The target is a DUF4286 family protein from an Alphaproteobacteria bacterium, and the binder is an antibody Fv with one heavy-chain and one light-chain variable domain. The site poses a mixed chemical problem. Much of it is helical surface studded with acidic side chains, which call for positive charge, yet between the acids lie small nonpolar patches and a loop carrying a histidine. A binder has to answer the charge without leaving the greasy ground uncovered.

Every structure and every verdict below is computed; nothing here has been measured at the bench.

Target sequence: MIGSEWLLVVTVDVDADVEADWNTWYDTVHAPDALACPGVRNCVRLVDERPARVRGMDSRPGDNGRAYITIYEIDGPHVLETKEFQAMRGWAHFADKVRSTTRCYRTTRKEFARR

Starting design: VH: QVQLVQSGAEVKKPGSSVKVSCKASGGTDKYQRFSWVRQAPGQGLEWMGWITQPPGPANYAQKFQGRVIITADESSNTAYMELNSLKSEDTAVYYCAKLLLVKDSSGNPTPIRVLDIWGQGTMVTVSS VL: DIVLTQTPLSLPVSLGDQASISCRSSQSLLQSNGINALHWYLQKPGQSPKLLIYKASDRASGVPDRFSGSGSGTDFTLKISRVEAEDLGVYFCSQSAVRYPRTFGAGTKLELK

Co-folded model of the target and the binder:
């Protein structure tokens, strides 16, 4: 399941009015450019199966969009400091329409799998 | 069905500037990426830079950093390349080319982009 | 920048010959997903370059099967099993292994003896 020691996990709430356009940009520009950076091995994108809820969250206009996760398998946290990665990061013209959190994770090396 | 039509040939003096246009027709996809590539007479191909439309900004080969400005106008579906402080060594055919994002066998995007569709080229001659 | 070295620079042939063109990269073009970011273009006399082979071995749409690409990592080969008159021109390899810059080999001119 997880083949890399290091993961970069990006969570994103995107405003509904730009969601379709943002996904087109993400799939055709952002993710491919990230994959072209040294030390980025793989990328998978996830979307929630239900609309994003405001429960327990700070509500703002446009918060009725969906929640997304992007998972990058990376060589290590140094990938974030490369000039290639720095040049591609960010939300472009969507910056005021998304809320995101980025965290760099390392496996605990404990996997619980059925065999 | 996408076609790239470039502006006509130009003759320039050293020290001046040239701006070449590249109009795309037949395509409506958003976030298209265009590269500029030049070819001096009898020589190989030299990549100059690229831009993604609409967000920009452009990215440049280090050799041209500071002398080239690549822009795009989404409303006219046209990309532009401006080269400043022209020298005789800048005499070349200038091509625009559209980048195609390659998909894998499952239809998923890959990080691979290829220069798929090329304009006809614009001869720029720099002479005194 | 990634340097691509093509050999030979000139390849005289007779129609019907097999032709082989080499492209060597200064660093590996093999991506972590197993894809080689090496592409081949043909520029016929008086024309713009045209995509021939991408990902080292995949033929572009409309390209005859007499064209085949092979290789991985740093060493790549384009072969033409039986040269036809329409195949004459200059062949370039190019790489997309990094976000930018794109770089090209110097070209191999396929011409009649």
């Amino acid at each position: 399941m997880i083949g890399s020691e290091w993961l970069l996990v990006v969570t994103v709430d995107v405003d509904a009015d730009v969601e379709a356009d943002w996904n087109t940009w993400y799939d055709t520009v952002h993710a491919p450019d990230a994959l072209a950076c040294p030390g980025v091995r793989n990328c998978v994108r996830l979307v929630d199966e239900r609309p994003a809820r405001v429960r327990g969250m700070d509500s703002r206009p446009g918060d009725n969009g969906r929640a997304y996760i992007t998972i990058y398998e990376i060589d290590g946290p140094h990938v974030l400091e490369t000039k290639e990665f720095q040049a591609m990061r960010g939300w472009a013209h969507f910056a005021d329409k998304v809320r995101s959190t980025t965290r760099c994770y390392r496996t605990t090396r404990k996997e619980f799998a059925r065999r | 069905q996408v076609q790239l039509v470039q502006s006509g040939a130009e003759v320039k003096k050293p020290g001046s500037s040239v701006k070449v246009s590249c109009k795309a027709s037949g395509g409506t996809d958003k976030y298209q990426r265009f590269s500029w590539v030049r070819q001096a007479p009898g020589q190989g191909l030299e990549w100059m830079g690229w831009i993604t439309q609409p967000p920009g900004p452009a990215n440049y080969a280090q050799k041209f950093q500071g002398r080239v400005i690549i822009t795009a106008d989404e409303s006219s579906n046209t990309a532009y390349m401006e080269l400043n402080s022209l020298k005789s060594e800048d005499t070349a055919v200038y091509y625009c080319a559209k980048l195609l994002l390659v998909k894998d066998s499952s239809g998923n995007p890959t990080p691979i982009r290829v220069l798929d569709i090329w304009g006809q080229g614009t001869m720029v001659t720099v002479s005194s | 920048d990634i340097v691509l070295t093509q050999t030979p620079l000139s390849l005289p042939v007779s129609l019907g010959d097999q032709a082989s063109i080499s492209c060597r990269s200064s660093q590996s073009l093999l991506q972590s997903n197993g894809i080689n970011a090496l592409h081949w273009y043909l520029q016929k006399p008086g024309q713009s370059p045209k995509l021939l082979i991408y990902k080292a071995s995949d033929r572009a749409s409309g390209v005859p099967d007499r064209f085949s690409g092979s290789g991985s990592g740093t060493d790549f080969t384009l072969k033409i099993s039986r040269v036809e008159a329409e195949d004459l021109g200059v062949y370039f390899c190019s790489q997309s292994a990094v976000r930018y810059p794109r770089t090209f080999g110097a070209g191999t001119k396929l011409e009649l003896k």

Residue numbers simply count along each chain as shown, not by an antibody numbering scheme. The starting design is the first current lead. Each candidate is compared with the current lead and takes its place only if it is predicted to be better.

What happens when two residues with no lasting grip on the target are exchanged? The candidate is heavy-chain D29->S / light-chain Y100->M. D29 sits in CDR-H1 and Y100 in CDR-L3, and neither holds a steady contact in the starting design. One replacement removes a negative charge; the other trades an aromatic ring for a flexible, greasy chain.

Prediction: the modelled interface improves, and both replacements carry forward. The contacts do not explain why. S29 and M100 still make no lasting contact, and light-chain R99 even loses its salt bridge with the target's D33. Removing an acid from a loop that faces acidic D21 may ease repulsion, but that is an inference, and the pair cannot be split.

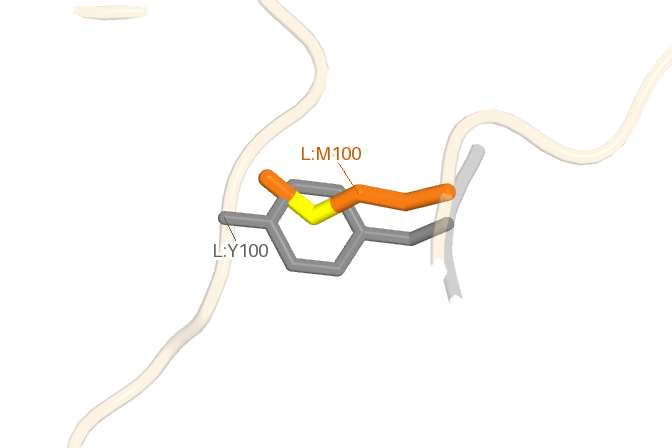
Light-chain Y100->M, with the old side chain gray and the new one orange; target residues would be blue, but none is close enough to be drawn. Throughout, dashed lines are the polar contacts of just the one model drawn; the description keeps to bonds found in a majority of the models.

Can a leucine in CDR-H3 be swapped for its close cousin? The next candidate is heavy-chain L101->I / P109->N. In the current lead, L101 nestles against the target's T28 and P32, while P109, in the same loop, only skims D27 and P32. Isoleucine keeps the size and greasiness of leucine but branches nearer the backbone; asparagine brings polarity in place of a rigid ring.

Prediction: a large loss, so the current lead stays as it is. The model cannot place this candidate on the target with any confidence, so there are no new contacts to interpret. Either replacement, or the two together, could be responsible.

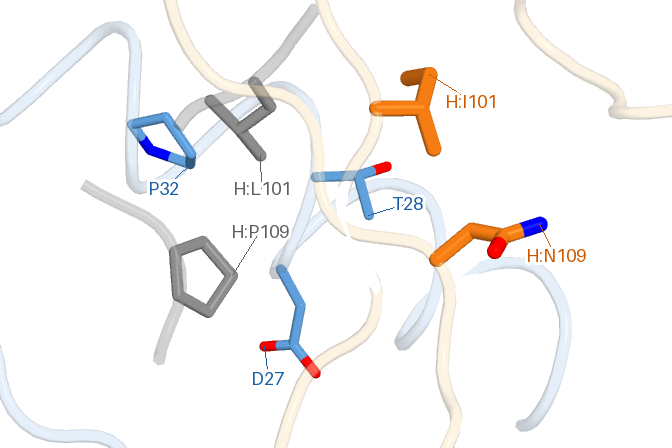
Heavy-chain L101->I / P109->N, laid onto the earlier design's pose, near the target's D27, T28 and P32.

Should a positive charge in CDR-L3 give way to a greasy side chain? Here the candidate is light-chain R99->L alone. R99 no longer holds its salt bridge in the current lead; it lies loosely near the target's A36, E84 and A87. Acidic E84 might favor keeping the arginine, while the two alanines might welcome leucine.

Prediction: this replacement is computed to be favorable, and L99 joins the current lead. It settles against D33, A36, E84 and M88, and its backbone forms a hydrogen bond with the backbone of A36. Heavy-chain T52 also gains contact with V29. The likely reason is that leucine suits the nonpolar surface of A36 and M88 better than a charged chain that had no firm partner.

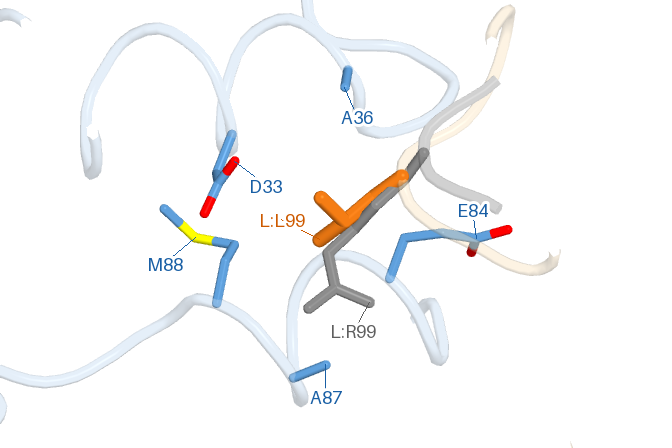
Light-chain R99->L beside the target's D33, A36, E84, A87 and M88.

Does a proline at the rim of CDR-H2 matter? The candidate is heavy-chain P55->S. P55 has only light contact with the target's A92 and H93, in a loop at the edge of the site. Serine is smaller and polar, and it gives up the proline's rigidity.

Prediction: essentially no change, so P55 remains. S55 makes similarly light contact with A92 and H93 and comes within reach of W25. With so shallow a contact before and after, there is probably little here to win or lose.

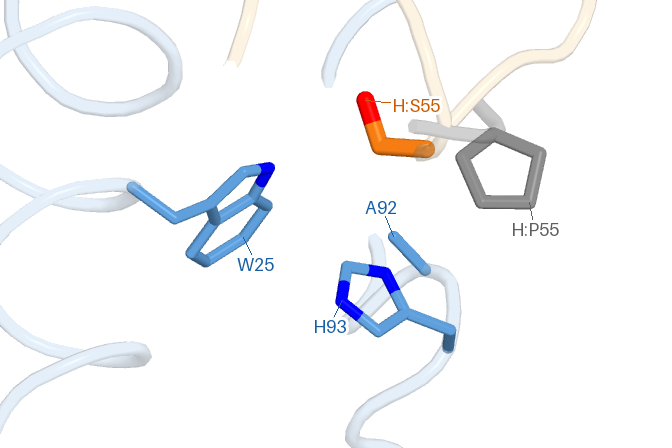
Heavy-chain P55->S near the target's W25, A92 and H93.

If lysine already pairs with an acid, is there anything to gain from arginine? The candidate is heavy-chain K30->R / P57->K. K30, in CDR-H1, forms a salt bridge with the target's D21. P57, in CDR-H2, has no lasting contact, and its replacement adds a positive charge.

Prediction: binding is predicted to be boosted, and R30 and K57 both enter the current lead. R30 keeps the salt bridge with D21, while K57 just reaches A87. More positive charge plausibly suits this acid-rich face, but the candidate does not show which replacement helps.

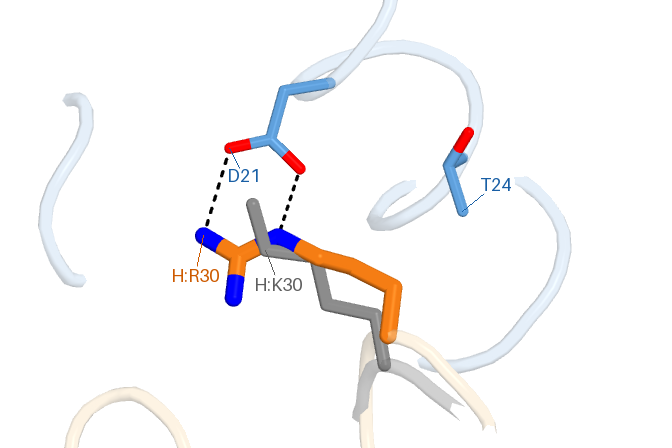
Heavy-chain K30->R beside the target's D21 and T24.

How much rests on one tyrosine? The candidate is heavy-chain Y31->Q / N59->F. In CDR-H1, Y31 hydrogen-bonds to the target's D21 and H93 and lies against D21, T24, W25, V29 and H93. N59, in CDR-H2, has only a light touch on A87. Glutamine keeps some hydrogen-bonding ability but loses the ring, while phenylalanine adds a ring at the other position.

Prediction: predicted affinity falls steeply, and the current lead is unchanged. Q31 holds nothing on the target, although F59 does rest against A87. The likeliest reading is that glutamine cannot replace the broad aromatic surface of tyrosine, though F59 may share the blame.

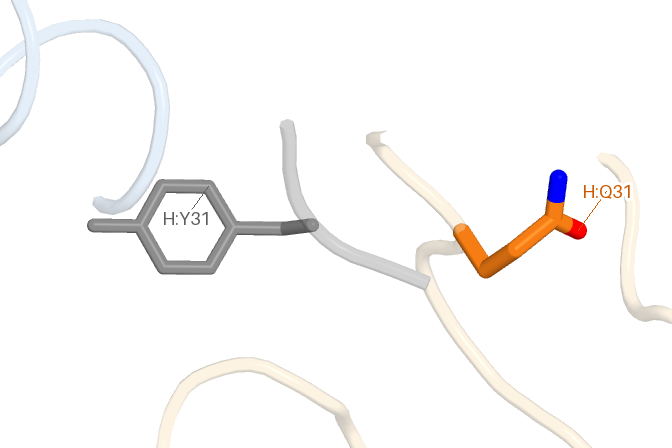
Heavy-chain Y31->Q, with the old binder laid onto the new pose; no target residue is close enough to be drawn.

What if two contact residues are both trimmed? The candidate is heavy-chain L101->V / light-chain S32->G. L101 again covers the target's T28 and P32. S32, in CDR-L1, hydrogen-bonds to the backbone of R41 and rests against that residue. Valine is a shorter greasy chain, and glycine has no side chain at all.

Prediction: the modelled interface deteriorates, and neither replacement is kept. V101 and G32 both lose their contacts. Elsewhere, heavy-chain P55 comes away from A92, and heavy-chain R113 drops its hydrogen bond to the backbone of T28. Both new residues are probably too small to reach what their predecessors covered, but the shares cannot be separated.

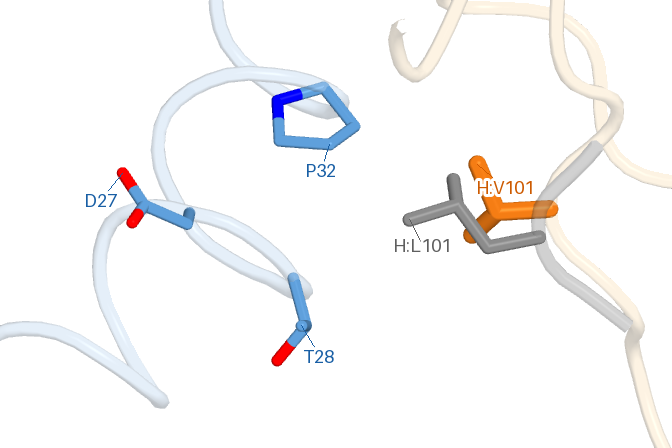
Heavy-chain L101->V near the target's D27, T28 and P32.

Can the site do without two of its arginine partners? The candidate is heavy-chain R30->Y / R113->S. R30 pairs with the target's D21. R113, in CDR-H3, forms a salt bridge with D33 and a hydrogen bond to the backbone of T28. Both replacements are uncharged, one a large ring and the other very small.

Prediction: a steep predicted loss, leaving the current lead in place. Y30 only grazes D21, and S113 touches nothing lasting. Heavy-chain Y31 also loses its packing against D21, and P55 its contact with A92. Giving up two positive charges opposite two acids is the probable cause, though how the cost divides is unknown.

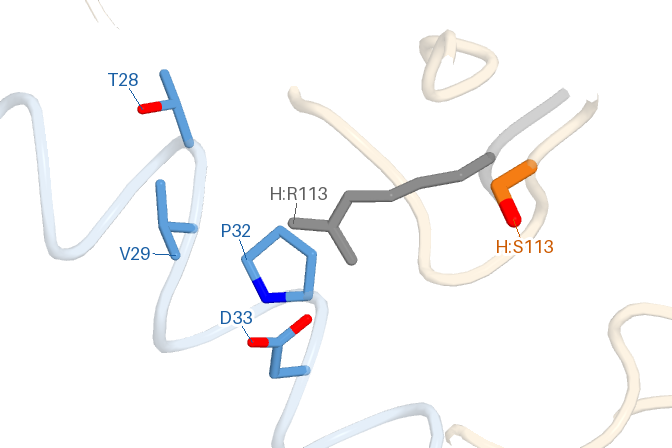
Heavy-chain R113->S near the target's T28, V29, P32 and D33.

Would a large ring serve where a small hydroxyl sits? The candidate is light-chain S32->F, tested alone. S32 still hydrogen-bonds to the backbone of the target's R41 and lies against it. Phenylalanine cannot make that bond from its side chain, but it offers far more surface.

Prediction: binding is computed to be about the same, so S32 stays. F32 lies against R41 without the hydrogen bond. The added surface may roughly repay the lost polar contact.

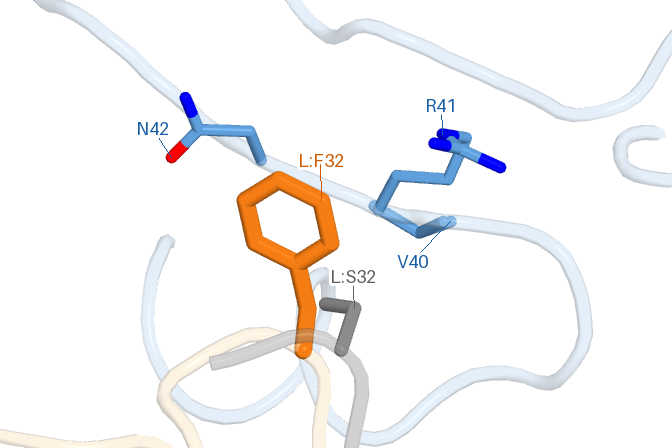
Light-chain S32->F beside the target's V40, R41 and N42.

Is a bigger greasy residue better at the CDR-H3 contact? The candidate is heavy-chain R30->K / L101->F. R30 holds its salt bridge with the target's D21, and L101 covers T28 and P32. Lysine restores an earlier side chain with the same charge; phenylalanine is bulkier and flat.

Prediction: this pair is computed to be strongly unfavorable, and it is set aside. K30 keeps the salt bridge, but F101 meets T28 and not P32. Heavy-chain Y31 loses its packing on D21 and its hydrogen bond to H93, and P55 leaves A92. One inference is that the larger ring fits poorly and disturbs its surroundings, but the lysine is not cleared.

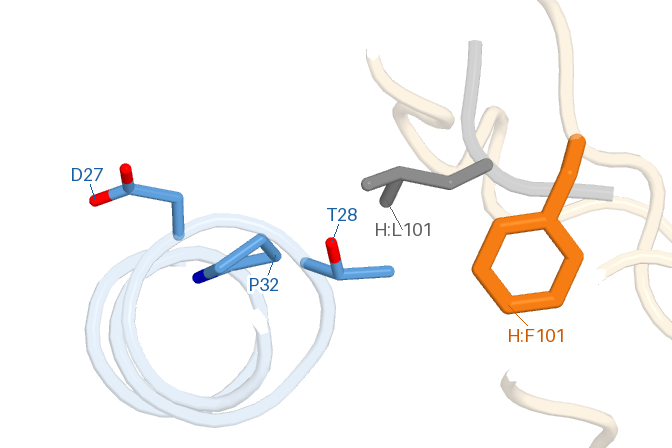
Heavy-chain L101->F near the target's D27, T28 and P32.

Could tyrosine take over from arginine at position 113? The candidate is heavy-chain T52->I / R113->Y. T52, in CDR-H2, sits against the target's V29, while R113 bridges to D33 and hydrogen-bonds to the backbone of T28. Isoleucine is greasier than threonine; tyrosine can hydrogen-bond but carries no positive charge.

Prediction: binding is predicted to diminish, and the current lead holds. Yet the contacts look busy. I52 still meets V29, and Y113 hydrogen-bonds to D33 and to the backbone of P32 and D33, while also resting on P32. Light-chain D1 gains a salt bridge with K83, and M100 settles on A87; heavy-chain P55 loses A92. Perhaps neutral tyrosine cannot make up for the missing charge opposite D33.

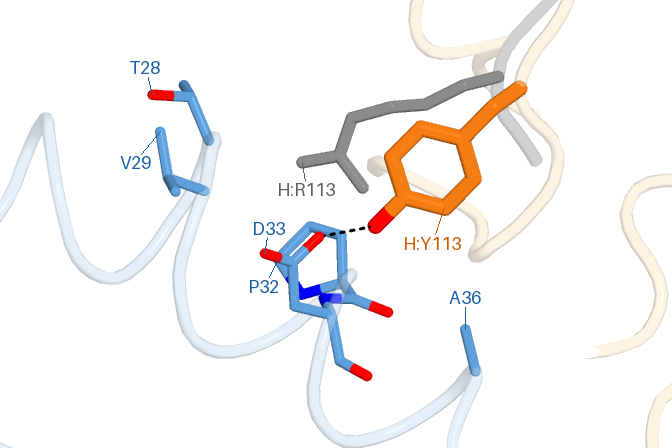
Heavy-chain R113->Y near the target's T28, V29, P32, D33 and A36.

Would a polar but neutral chain do instead? The candidate is heavy-chain T52->S / R113->Q. The old contacts are those just described: T52 against the target's V29, and R113 with D33 and the backbone of T28. Serine lacks threonine's methyl group, and glutamine is polar without being charged.

Prediction: predicted affinity drops sharply, and both replacements are dropped. S52 has no lasting contact, and Q113 comes only loosely near P32 and D33. The loss of charge at 113 is a plausible reason, with the smaller residue at 52 a possible contributor.

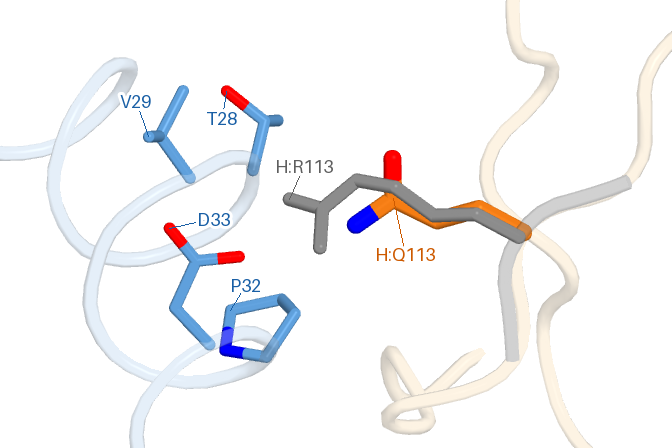
Heavy-chain R113->Q near the target's T28, V29, P32 and D33.

What does one extra methyl group do in CDR-L1? The candidate is light-chain S32->T, again tested alone. S32 hydrogen-bonds to the backbone of the target's R41 and rests against it, and threonine carries the same kind of hydroxyl.

Prediction: no clear difference, so S32 remains. T32 keeps both the hydrogen bond and the contact with R41, which fits such a conservative replacement.

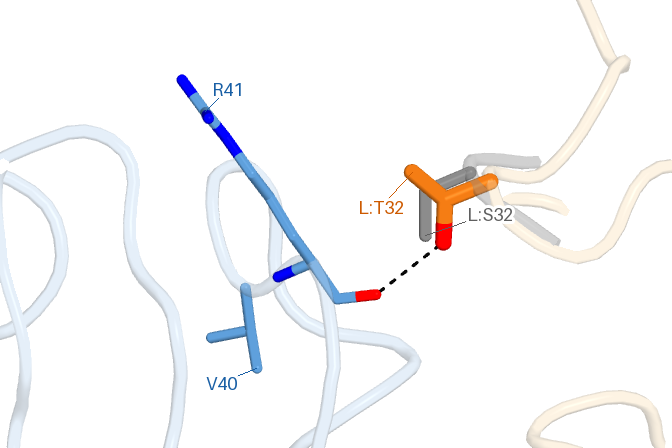
Light-chain S32->T beside the target's V40 and R41.

Can charge be reversed at the edge of CDR-H2 if a neighbor becomes greasier? The candidate is heavy-chain K57->E / N59->M. K57 and N59 each lie only lightly against the target's A87. Glutamate flips the charge, while methionine offers a long nonpolar chain.

Prediction: the modelled interface stays about level, and K57 and N59 are retained. E57 makes no lasting contact, but M59 covers A87 and M88, and light-chain L99 regains contact with M88. The greasy gain may offset a cost from the reversed charge, though the pair hides each effect.

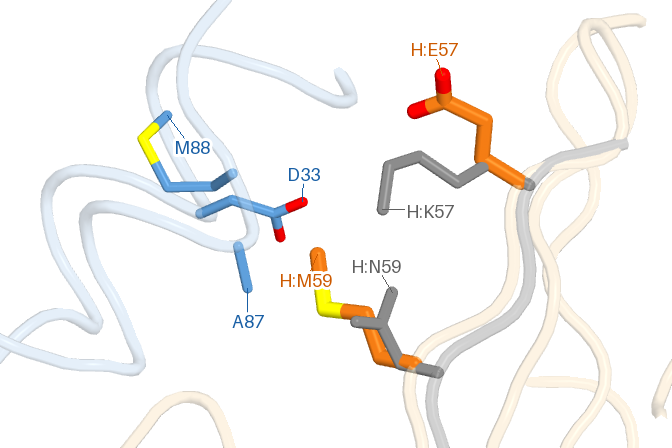
Heavy-chain K57->E / N59->M near the target's D33, A87 and M88.

Does the methionine in CDR-L3 earn its place? The candidate is light-chain M100->H, with nothing else changed. M100 lies loosely near the target's K83, E84 and A87. Histidine is more polar and has a ring in place of the flexible chain.

Prediction: the replacement is computed to be unfavorable, so M100 stays. H100 has no lasting contact. Light-chain V98 gains A36 and L99 gains P38, but L99 leaves D33, S32 loses its hydrogen bond to the backbone of R41, and heavy-chain P55 leaves H93. A more polar side chain probably suits the ground near A87 less well.

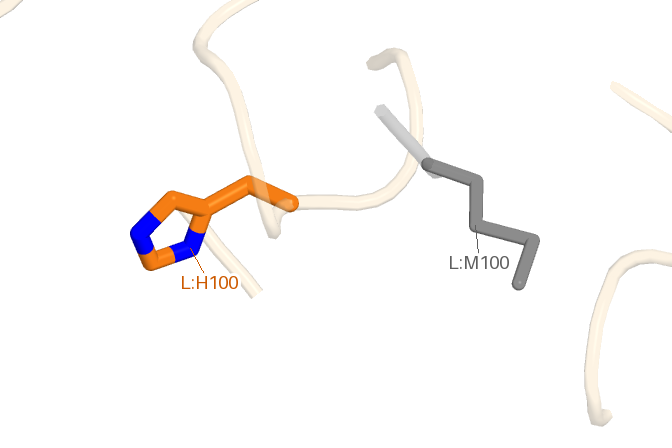
Light-chain M100->H, with the old binder laid onto the new pose; no target residue is close enough to be drawn.

Finally in this loop region, can two prolines be relaxed? The candidate is heavy-chain P111->V / light-chain P101->T. P111, in CDR-H3, sits against the target's L35 and A36; P101, in CDR-L3, lies loosely near K83. Valine stays nonpolar, threonine is more polar, and both lack proline's rigid ring.

Prediction: a large predicted loss, and the current lead survives. V111 covers P32 as well as L35 and A36, while T101 holds nothing. Light-chain V98 and M100 both gain E84, and M100 also gains A87. However, heavy-chain R113 loses both its salt bridge with D33 and its hydrogen bond to the backbone of T28. That loss probably outweighs the added contacts, whichever replacement causes it.

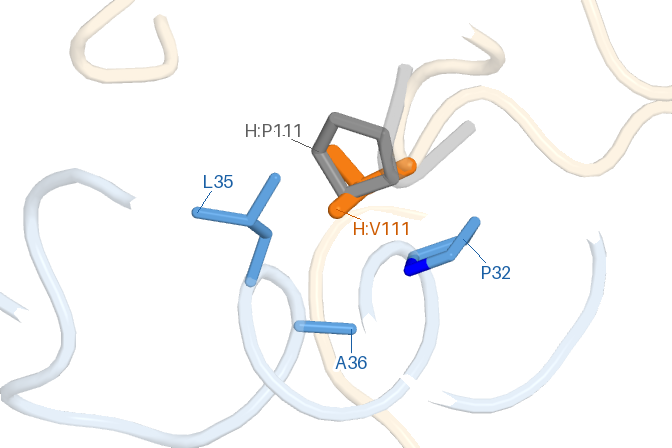
Heavy-chain P111->V beside the target's P32, L35 and A36.

The best design overall is therefore the current lead formed when R30 and K57 entered. It carries heavy-chain D29->S, K30->R and P57->K with light-chain R99->L and Y100->M, and it is predicted to be far better than the starting design.

Final design: VH: QVQLVQSGAEVKKPGSSVKVSCKASGGTSRYQRFSWVRQAPGQGLEWMGWITQPPGKANYAQKFQGRVIITADESSNTAYMELNSLKSEDTAVYYCAKLLLVKDSSGNPTPIRVLDIWGQGTMVTVSS VL: DIVLTQTPLSLPVSLGDQASISCRSSQSLLQSNGINALHWYLQKPGQSPKLLIYKASDRASGVPDRFSGSGSGTDFTLKISRVEAEDLGVYFCSQSAVLMPRTFGAGTKLELK

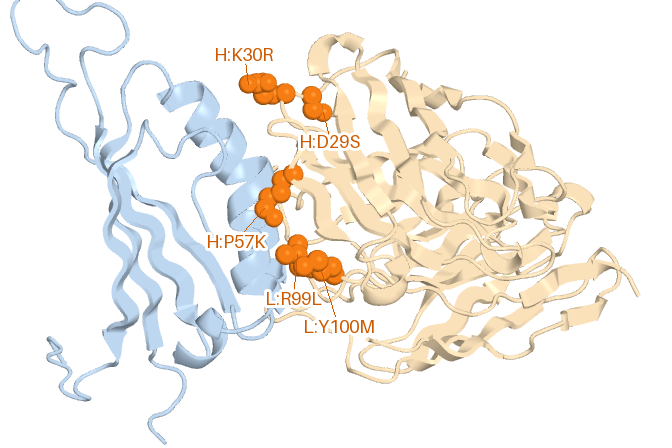
The whole final complex, with the target pale blue, the binder pale orange, and the side chains that differ from the start shown as orange spheres.

What, then, does this target want from a binder? The predictions favor positive charge opposite its acids. Heavy-chain R113, facing D33 and the backbone of T28, looks hardest to replace: serine, glutamine and tyrosine all accompany losses, though always beside a second replacement. Position 30 should stay positive to meet D21; arginine arrives in a winning pair, but its edge over lysine is not isolated. Heavy-chain R33 also bridges to D33 and is never varied, so its importance is only presumed.

Between the charges, the predictions favor well-fitted nonpolar and aromatic groups. Heavy-chain Y31 covers D21, W25, V29 and H93, and glutamine seems a poor substitute. Leucine is the best choice seen at heavy-chain 101, against T28 and P32, since isoleucine, valine and phenylalanine all appear in losing pairs. P111 and T52 are also best left alone, with the same caution about pairs. On the light chain the evidence is cleaner: leucine at 99 beats arginine, and methionine at 100 beats histidine.

Other positions are forgiving. Light-chain 32 accepts serine, threonine or phenylalanine, while glycine there appears only in a losing pair. Heavy-chain 55 takes proline or serine, and 57 and 59 tolerate at least one joint change. What the predictions advise against is neutralizing the arginines that face acids, shrinking or reshaping the leucine at 101, and judging a design by its number of contacts, since several weaker candidates gain new ones while losing a key one.